A tryptophan on a strand of the target, a Caudoviricetes HNH endonuclease, stood out at this binding site, its broad ring lying among basic side chains and asparagine-rich loops. The binder was a nanobody, numbered here sequentially along its chain. All structures and outcomes below were computed, and none was tested in the laboratory.

Target sequence: MTFNIIEFSNYEVTKGGIVYNRYHKPIRRKWVGNNIYTKIYDSDKKARTVRVDKLVYQTYVQNPPYNYELEHIDGNQANCKLENLKYISPKNKVK

Starting nanobody: QVQLQESGGGVVGPGGSLRLACAFSGRTDSIDSIAWFRQTPGEERDFVAAIYFRDDDTSYGDFVEGRFTITRDNAKNTVNLQMNFLKPEDTADYYCAALVEESDGSLSRYWGQGTQVTVSS

In the starting model, the target's Trp31 touched the binder's framework residues Phe37 and Phe47, along with Tyr52 of CDR2 and Leu99 of CDR3. CDR2 also faced the target's Arg28 and Lys30, while CDR3 reached Arg29, Asn76, Ala78 and Lys81. Each step altered the current lead, meaning the best design so far, and was compared with it.

## Step 1: G105V

Gly105, in the binder's CDR3, formed a backbone hydrogen bond with the target's Arg29. With valine there, the design scored below the starting nanobody and was dropped. No reliable binding arrangement emerged. The loop may need glycine's flexibility, or lack room for a branched side chain.

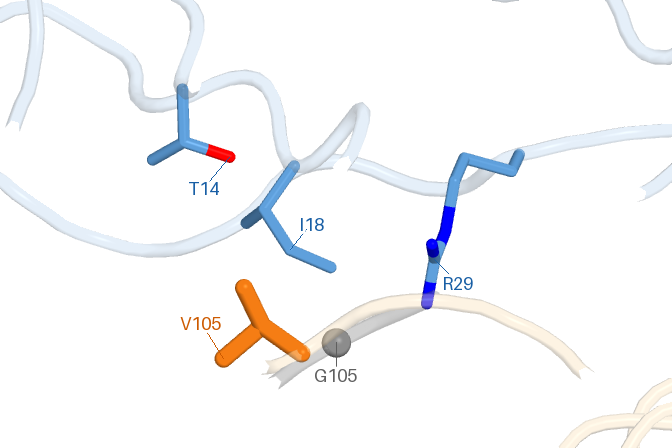
G105V near the target's Thr14, Ile18 and Arg29, with the old side chain in gray, the new one in orange and target residues in blue. Throughout, dashed lines are the polar contacts of just the one model drawn; the text follows the consensus of the predictions, so the two can differ.

## Step 2: E101Y

Glu101 of CDR3 made a salt bridge with the same target arginine. The swap to tyrosine scored far below the current lead, and the complex could not be modelled with confidence. Both the lost charge and the added bulk could have contributed.

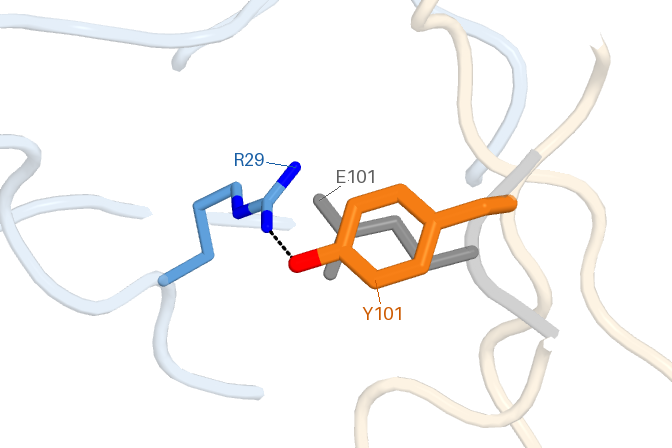
E101Y beside the target's Arg29.

## Step 3: R109S

Arg109, late in CDR3, lay against the target's Asn76 and hydrogen-bonded to the backbone of Gly75. Serine in its place scored above the starting design, and this variant became the current lead. Ser109 hydrogen-bonded directly to Asn76, although the binder's Leu107 lost its backbone bond to that residue. A short polar side chain probably fitted this loop more comfortably, and it removed a positive charge facing a basic site.

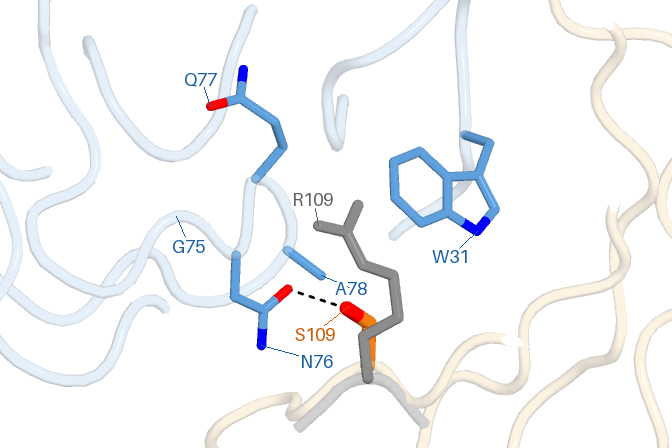
R109S with the target's Trp31, Gly75, Asn76, Gln77 and Ala78.

## Step 4: E101H

Histidine was next to replace the binder's Glu101, the partner of the target's Arg29. The result scored below the current lead. His101 only grazed the arginine, consistent with a mostly neutral ring being a poor substitute for a carboxylate.

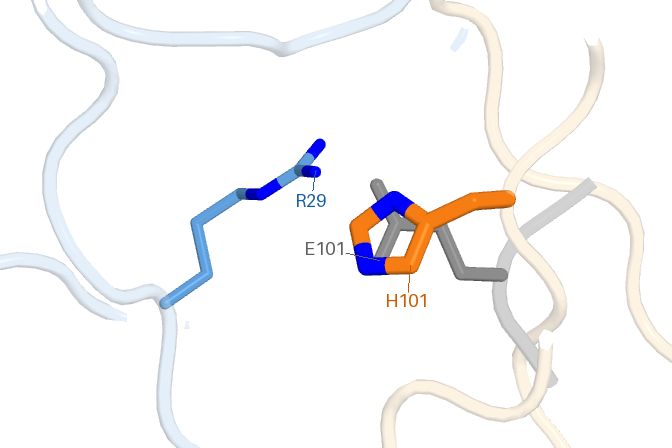
E101H and the target's Arg29.

## Step 5: S106H/S108D

Two CDR3 serines changed together: Ser106 had rested against the target's Lys81, and Ser108 had only brushed Asn76. The pair scored above the current lead and was carried forward.

His106 contacted the target's Asn79 as well as Lys81 and formed a backbone-to-backbone hydrogen bond with Gly16, whereas Asp108 remained at the fringe of Asn76. The binder's Leu107 regained its bond to Asn76 and reached Ile36. The histidine's wider contact was a plausible cause, but neither swap was tried alone, so neither could take the credit.

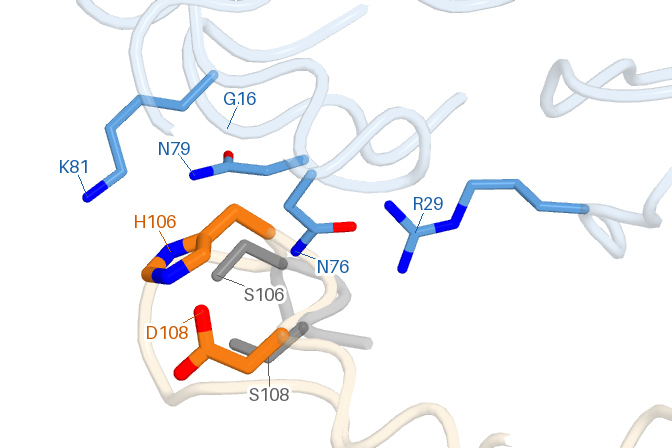
S106H/S108D among the target's Gly16, Arg29, Asn76, Asn79 and Lys81.

## Step 6: L99W

Leu99 of CDR3 nestled against the target's Trp31 and Ala78. Enlarging it to tryptophan gave a design that scored far below the current lead. The binder shifted, and Trp99 settled on the target's His24, Lys25 and Pro26, with a hydrogen bond to the Tyr23 backbone. The binder's His106 lost its bond to Gly16, and Leu107 left Arg29 and Ile36. The indole was probably too large for the leucine's space.

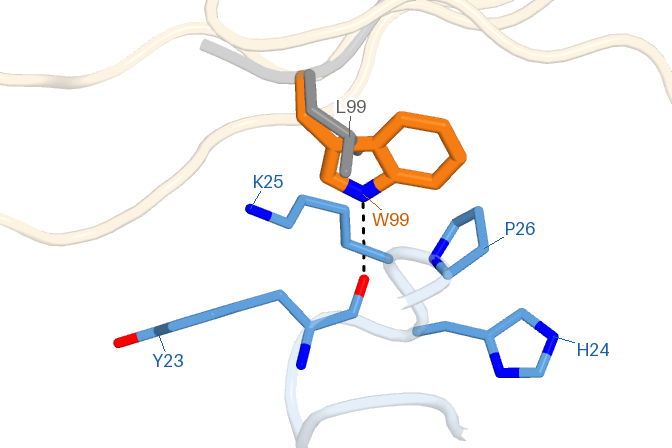
L99W with the target's Tyr23, His24, Lys25 and Pro26, the old binder laid onto the new pose.

## Step 7: E101W

Tryptophan was also tried in place of the binder's Glu101, still paired with the target's Arg29. It scored far below the current lead and yielded no trustworthy pose. All three ring-bearing replacements had now failed, suggesting a preference for negative charge, a slimmer side chain, or both.

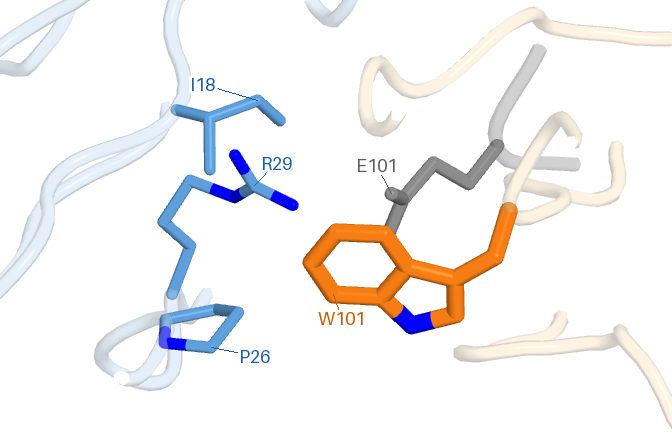
E101W near the target's Ile18, Pro26 and Arg29.

## Step 8: D108P

Asp108 of CDR3, in marginal contact with the target's Asn76, was exchanged for proline. This design scored below the current lead. Pro108 found no lasting partner. The binder's Phe47 gained a backbone hydrogen bond to Asn34, but salt bridges from Asp57 to Arg28 and from Asp104 to Lys81 disappeared, as did Leu99's contact with Ala78. Proline's rigid backbone may have distorted the loop.

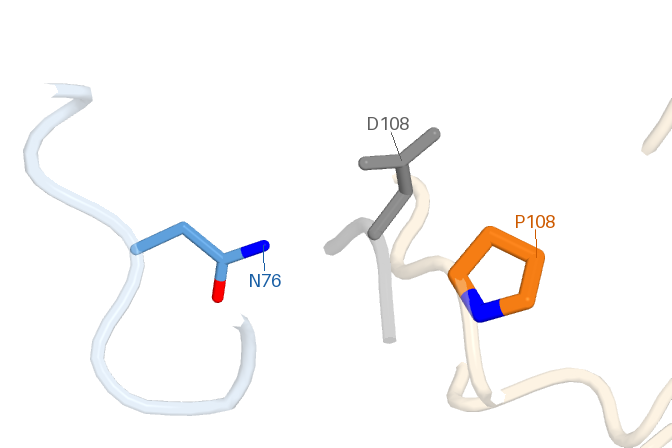
D108P beside the target's Asn76.

## Step 9: H106W

The binder's His106, which touched the target's Gly16, Asn79 and Lys81, became tryptophan. The variant scored far below the current lead. Trp106 lay against Lys15, Gly16 and Lys81 in a displaced pose. New salt bridges formed from the binder's Asp32 to Arg29 and Asp108 to Lys81, but Leu99 left Trp31 and Asp104 left Lys81. The larger ring apparently fitted only at the expense of existing contacts.

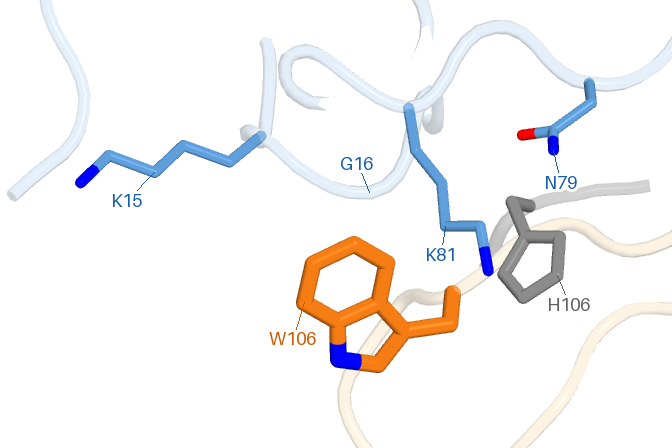
H106W with the target's Lys15, Gly16, Asn79 and Lys81.

## Step 10: D57E/L99S

In the current lead, Asp57 of CDR2 formed salt bridges with the target's Arg28 and Lys30, and Leu99 of CDR3 touched Trp31 and Ala78. Changed together to glutamate and serine, they gave a design that scored far below it. No dependable pose was found. Losing the hydrophobic leucine seemed the harsher change, since glutamate kept the charge, but the two effects could not be separated.

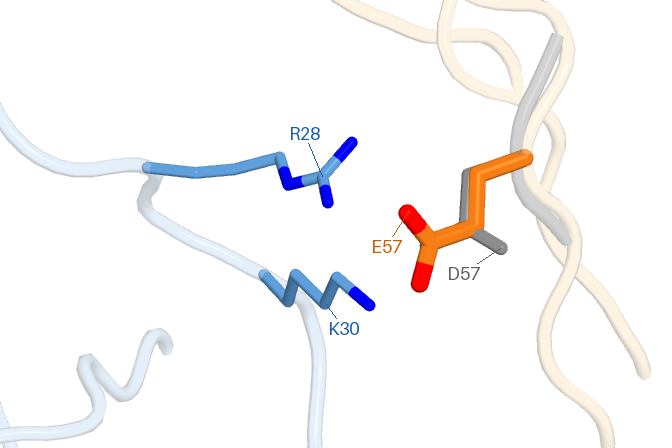
D57E with the target's Arg28 and Lys30, the variant laid onto the earlier design's pose.

## Step 11: S109Y

Ser109 of CDR3 hydrogen-bonded to the target's Asn76. A tyrosine here scored far below the current lead, leaving the binder's placement uncertain. As serine had also outperformed arginine, the position appeared to favor a small side chain.

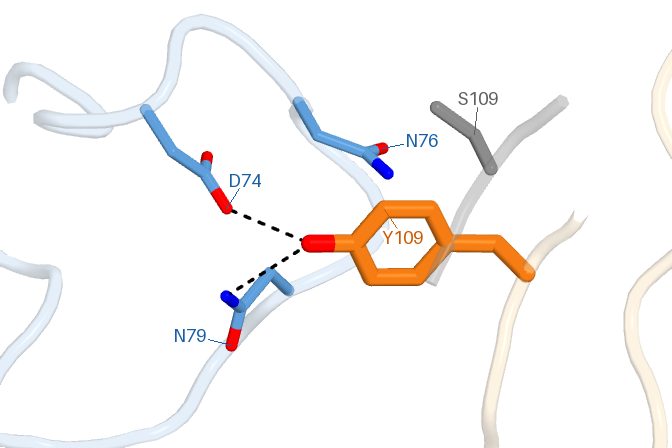
S109Y near the target's Asp74, Asn76 and Asn79.

## Step 12: A35G

Ala35 of CDR1 made only glancing contact with the target's Trp31. Trimmed to glycine, the design scored about level with the current lead, which was retained. Gly35 had no steady partner; the binder's Phe47 gained a backbone bond to Asn34, and Leu107 lost Ile36. The methyl group seemed to contribute little.

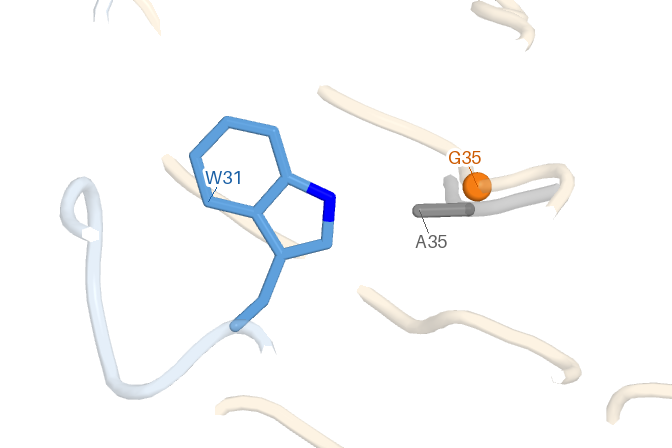
A35G beside the target's Trp31.

## Step 13: L99I

The binder's Leu99, adjoining the target's Trp31 and Ala78, was replaced by its isomer isoleucine. This scored on a par with the current lead and was not adopted. Ile99 merely skimmed Ala78, and the binder moved. Its Asp32 paired with Arg29 and its Phe47 engaged Asn34, while Arg45, Asp57 and Asp104 lost their links to Asn34, Arg28 and Lys81, respectively. Gains and losses may have balanced, leaving a hydrophobic residue of this size acceptable.

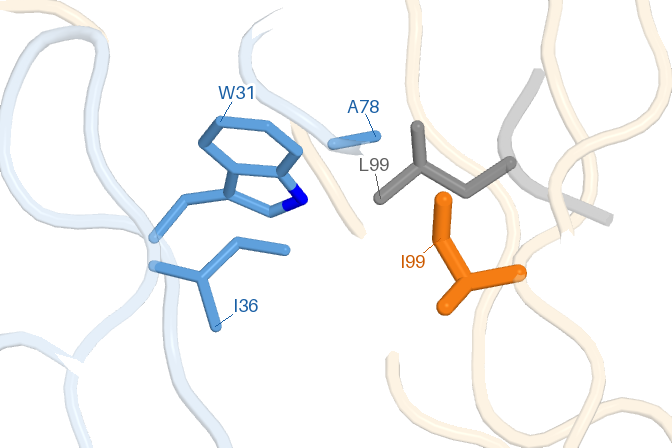
L99I with the target's Trp31, Ile36 and Ala78.

## Step 14: D57P

Proline replaced Asp57 of CDR2, the acid bridging the target's Arg28 and Lys30. The design scored below the current lead. Pro57 held no stable contact with the target, so the cost could have come from the missing interactions or from a constrained backbone.

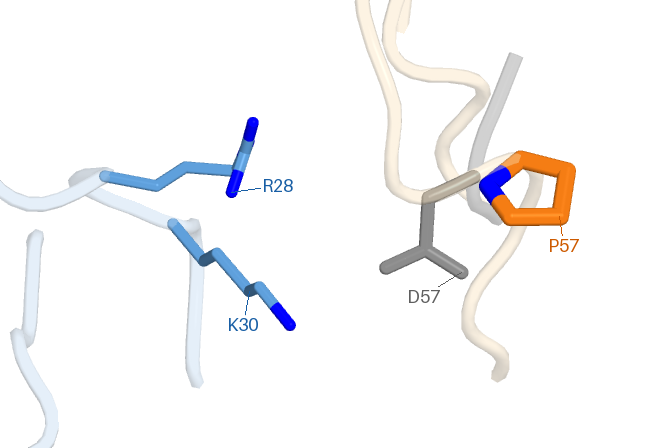
D57P facing the target's Arg28 and Lys30.

## Step 15: D57W

The same binder aspartate, with its salt bridges to the target's Arg28 and Lys30, was then swapped for tryptophan. The variant scored about even with the current lead, which stayed in place. Trp57 lay against Arg28. Elsewhere, the binder's His106 pressed against Gly16, Asp108 approached the like-charged Asp74, and Leu99 and Leu107 lost Ala78 and Ile36, respectively. Aromatic contact with the arginine may have compensated for the lost charge in a way that proline could not.

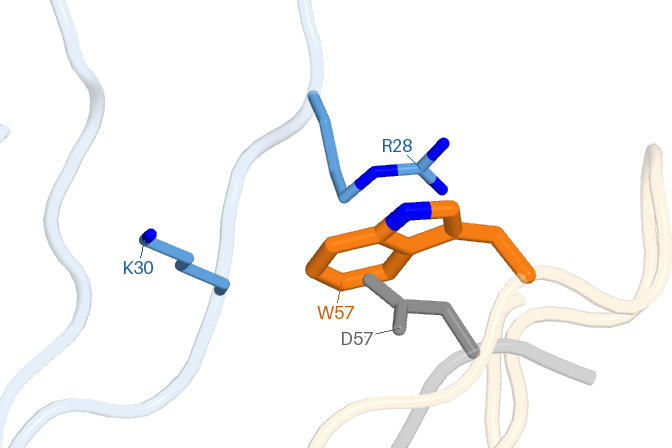
D57W facing the target's Arg28 and Lys30.

## Step 16: D108M

Asp108 of CDR3, still at the edge of the target's Asn76, gave way to methionine. This swap scored above the current lead and was kept.

Met108 stretched across the target's Asn76 and Asn79. The binder's Ser109 added contact with Trp31 and a backbone hydrogen bond to Asn76, and Leu99 traded Ala78 for Ile36. A long, flexible, neutral side chain probably covered surface that aspartate and proline could not. The gain came despite the loss of salt bridges from the binder's Asp57 to Arg28 and Glu101 to Arg29, so the latter bridge may not fully explain the earlier results at position 101.

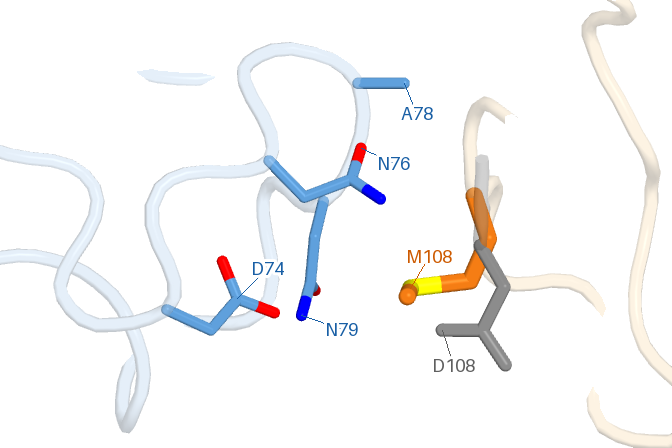
D108M among the target's Asp74, Asn76, Ala78 and Asn79.

## Step 17: L99Y

The binder's Leu99, now against the target's Trp31 and Ile36, was changed to tyrosine. It scored below the current lead. Tyr99 touched Trp31 and Ala78, Glu101 recovered its salt bridge, and Phe47 and Leu107 gained backbone bonds. However, the binder's Met108 lost both asparagines, and Arg45 lost Asn34. As with tryptophan, aromatic bulk seemed to unsettle the surrounding fit.

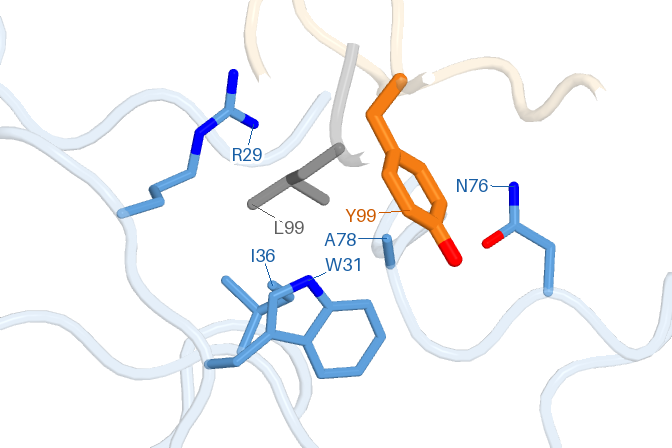
L99Y with the target's Arg29, Trp31, Ile36, Asn76 and Ala78.

## Step 18: Y52N

Tyr52 of CDR2 leaned on the target's Lys30 and hydrogen-bonded to the Trp31 backbone. With asparagine instead, the design scored below the current lead. Asn52 made only faint contact with Arg28, and Trp31 exchanged the binder's Phe47 for Ala35 and Ala97. The shorter side chain presumably could not reproduce tyrosine's combination of packing and hydrogen bonding.

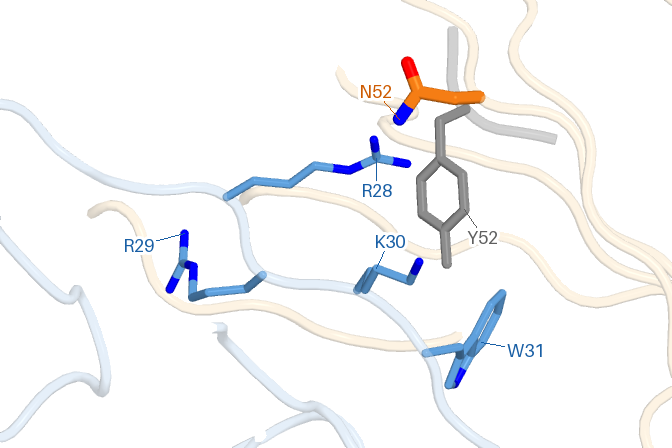
Y52N with the target's Arg28, Arg29, Lys30 and Trp31.

## What the target wanted

The best design came from step 16 and differed from the start by S106H/S108M/R109S. It scored far above the starting nanobody, and its interface was predicted with confidence.

Final nanobody: QVQLQESGGGVVGPGGSLRLACAFSGRTDSIDSIAWFRQTPGEERDFVAAIYFRDDDTSYGDFVEGRFTITRDNAKNTVNLQMNFLKPEDTADYYCAALVEESDGHLMSYWGQGTQVTVSS

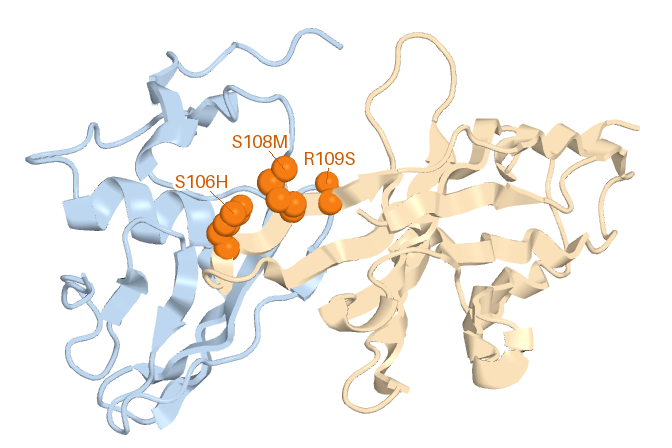
The final complex, with the target in pale blue, the binder in pale orange and the side chains that differ from the start as orange spheres.

The predictions favored enclosing the target's Trp31 with the binder's Phe37, Phe47, Tyr52 and a medium-sized aliphatic residue at 99. Tyrosine at 52 offered both a ring for Lys30 and a hydroxyl for the target backbone. Around this core, the binder's Asp55, Asp57 and Asp104 paired with the target's Arg28, Lys30 and Lys81, although tryptophan served about as well at 57. Glutamate remained the best residue tried at 101, even though the final model lacked its salt bridge.

Along CDR3, the favored pattern was glycine at 105 and leucine at 107 beside the target's Arg29, histidine at 106 against Lys81, flexible methionine at 108 over Asn76 and Asn79, and a small hydrogen-bonding serine at 109. The predictions disfavored aromatic side chains at 99, 101 and 109, tryptophan at 106, valine at 105, asparagine at 52, and proline at 57 or 108.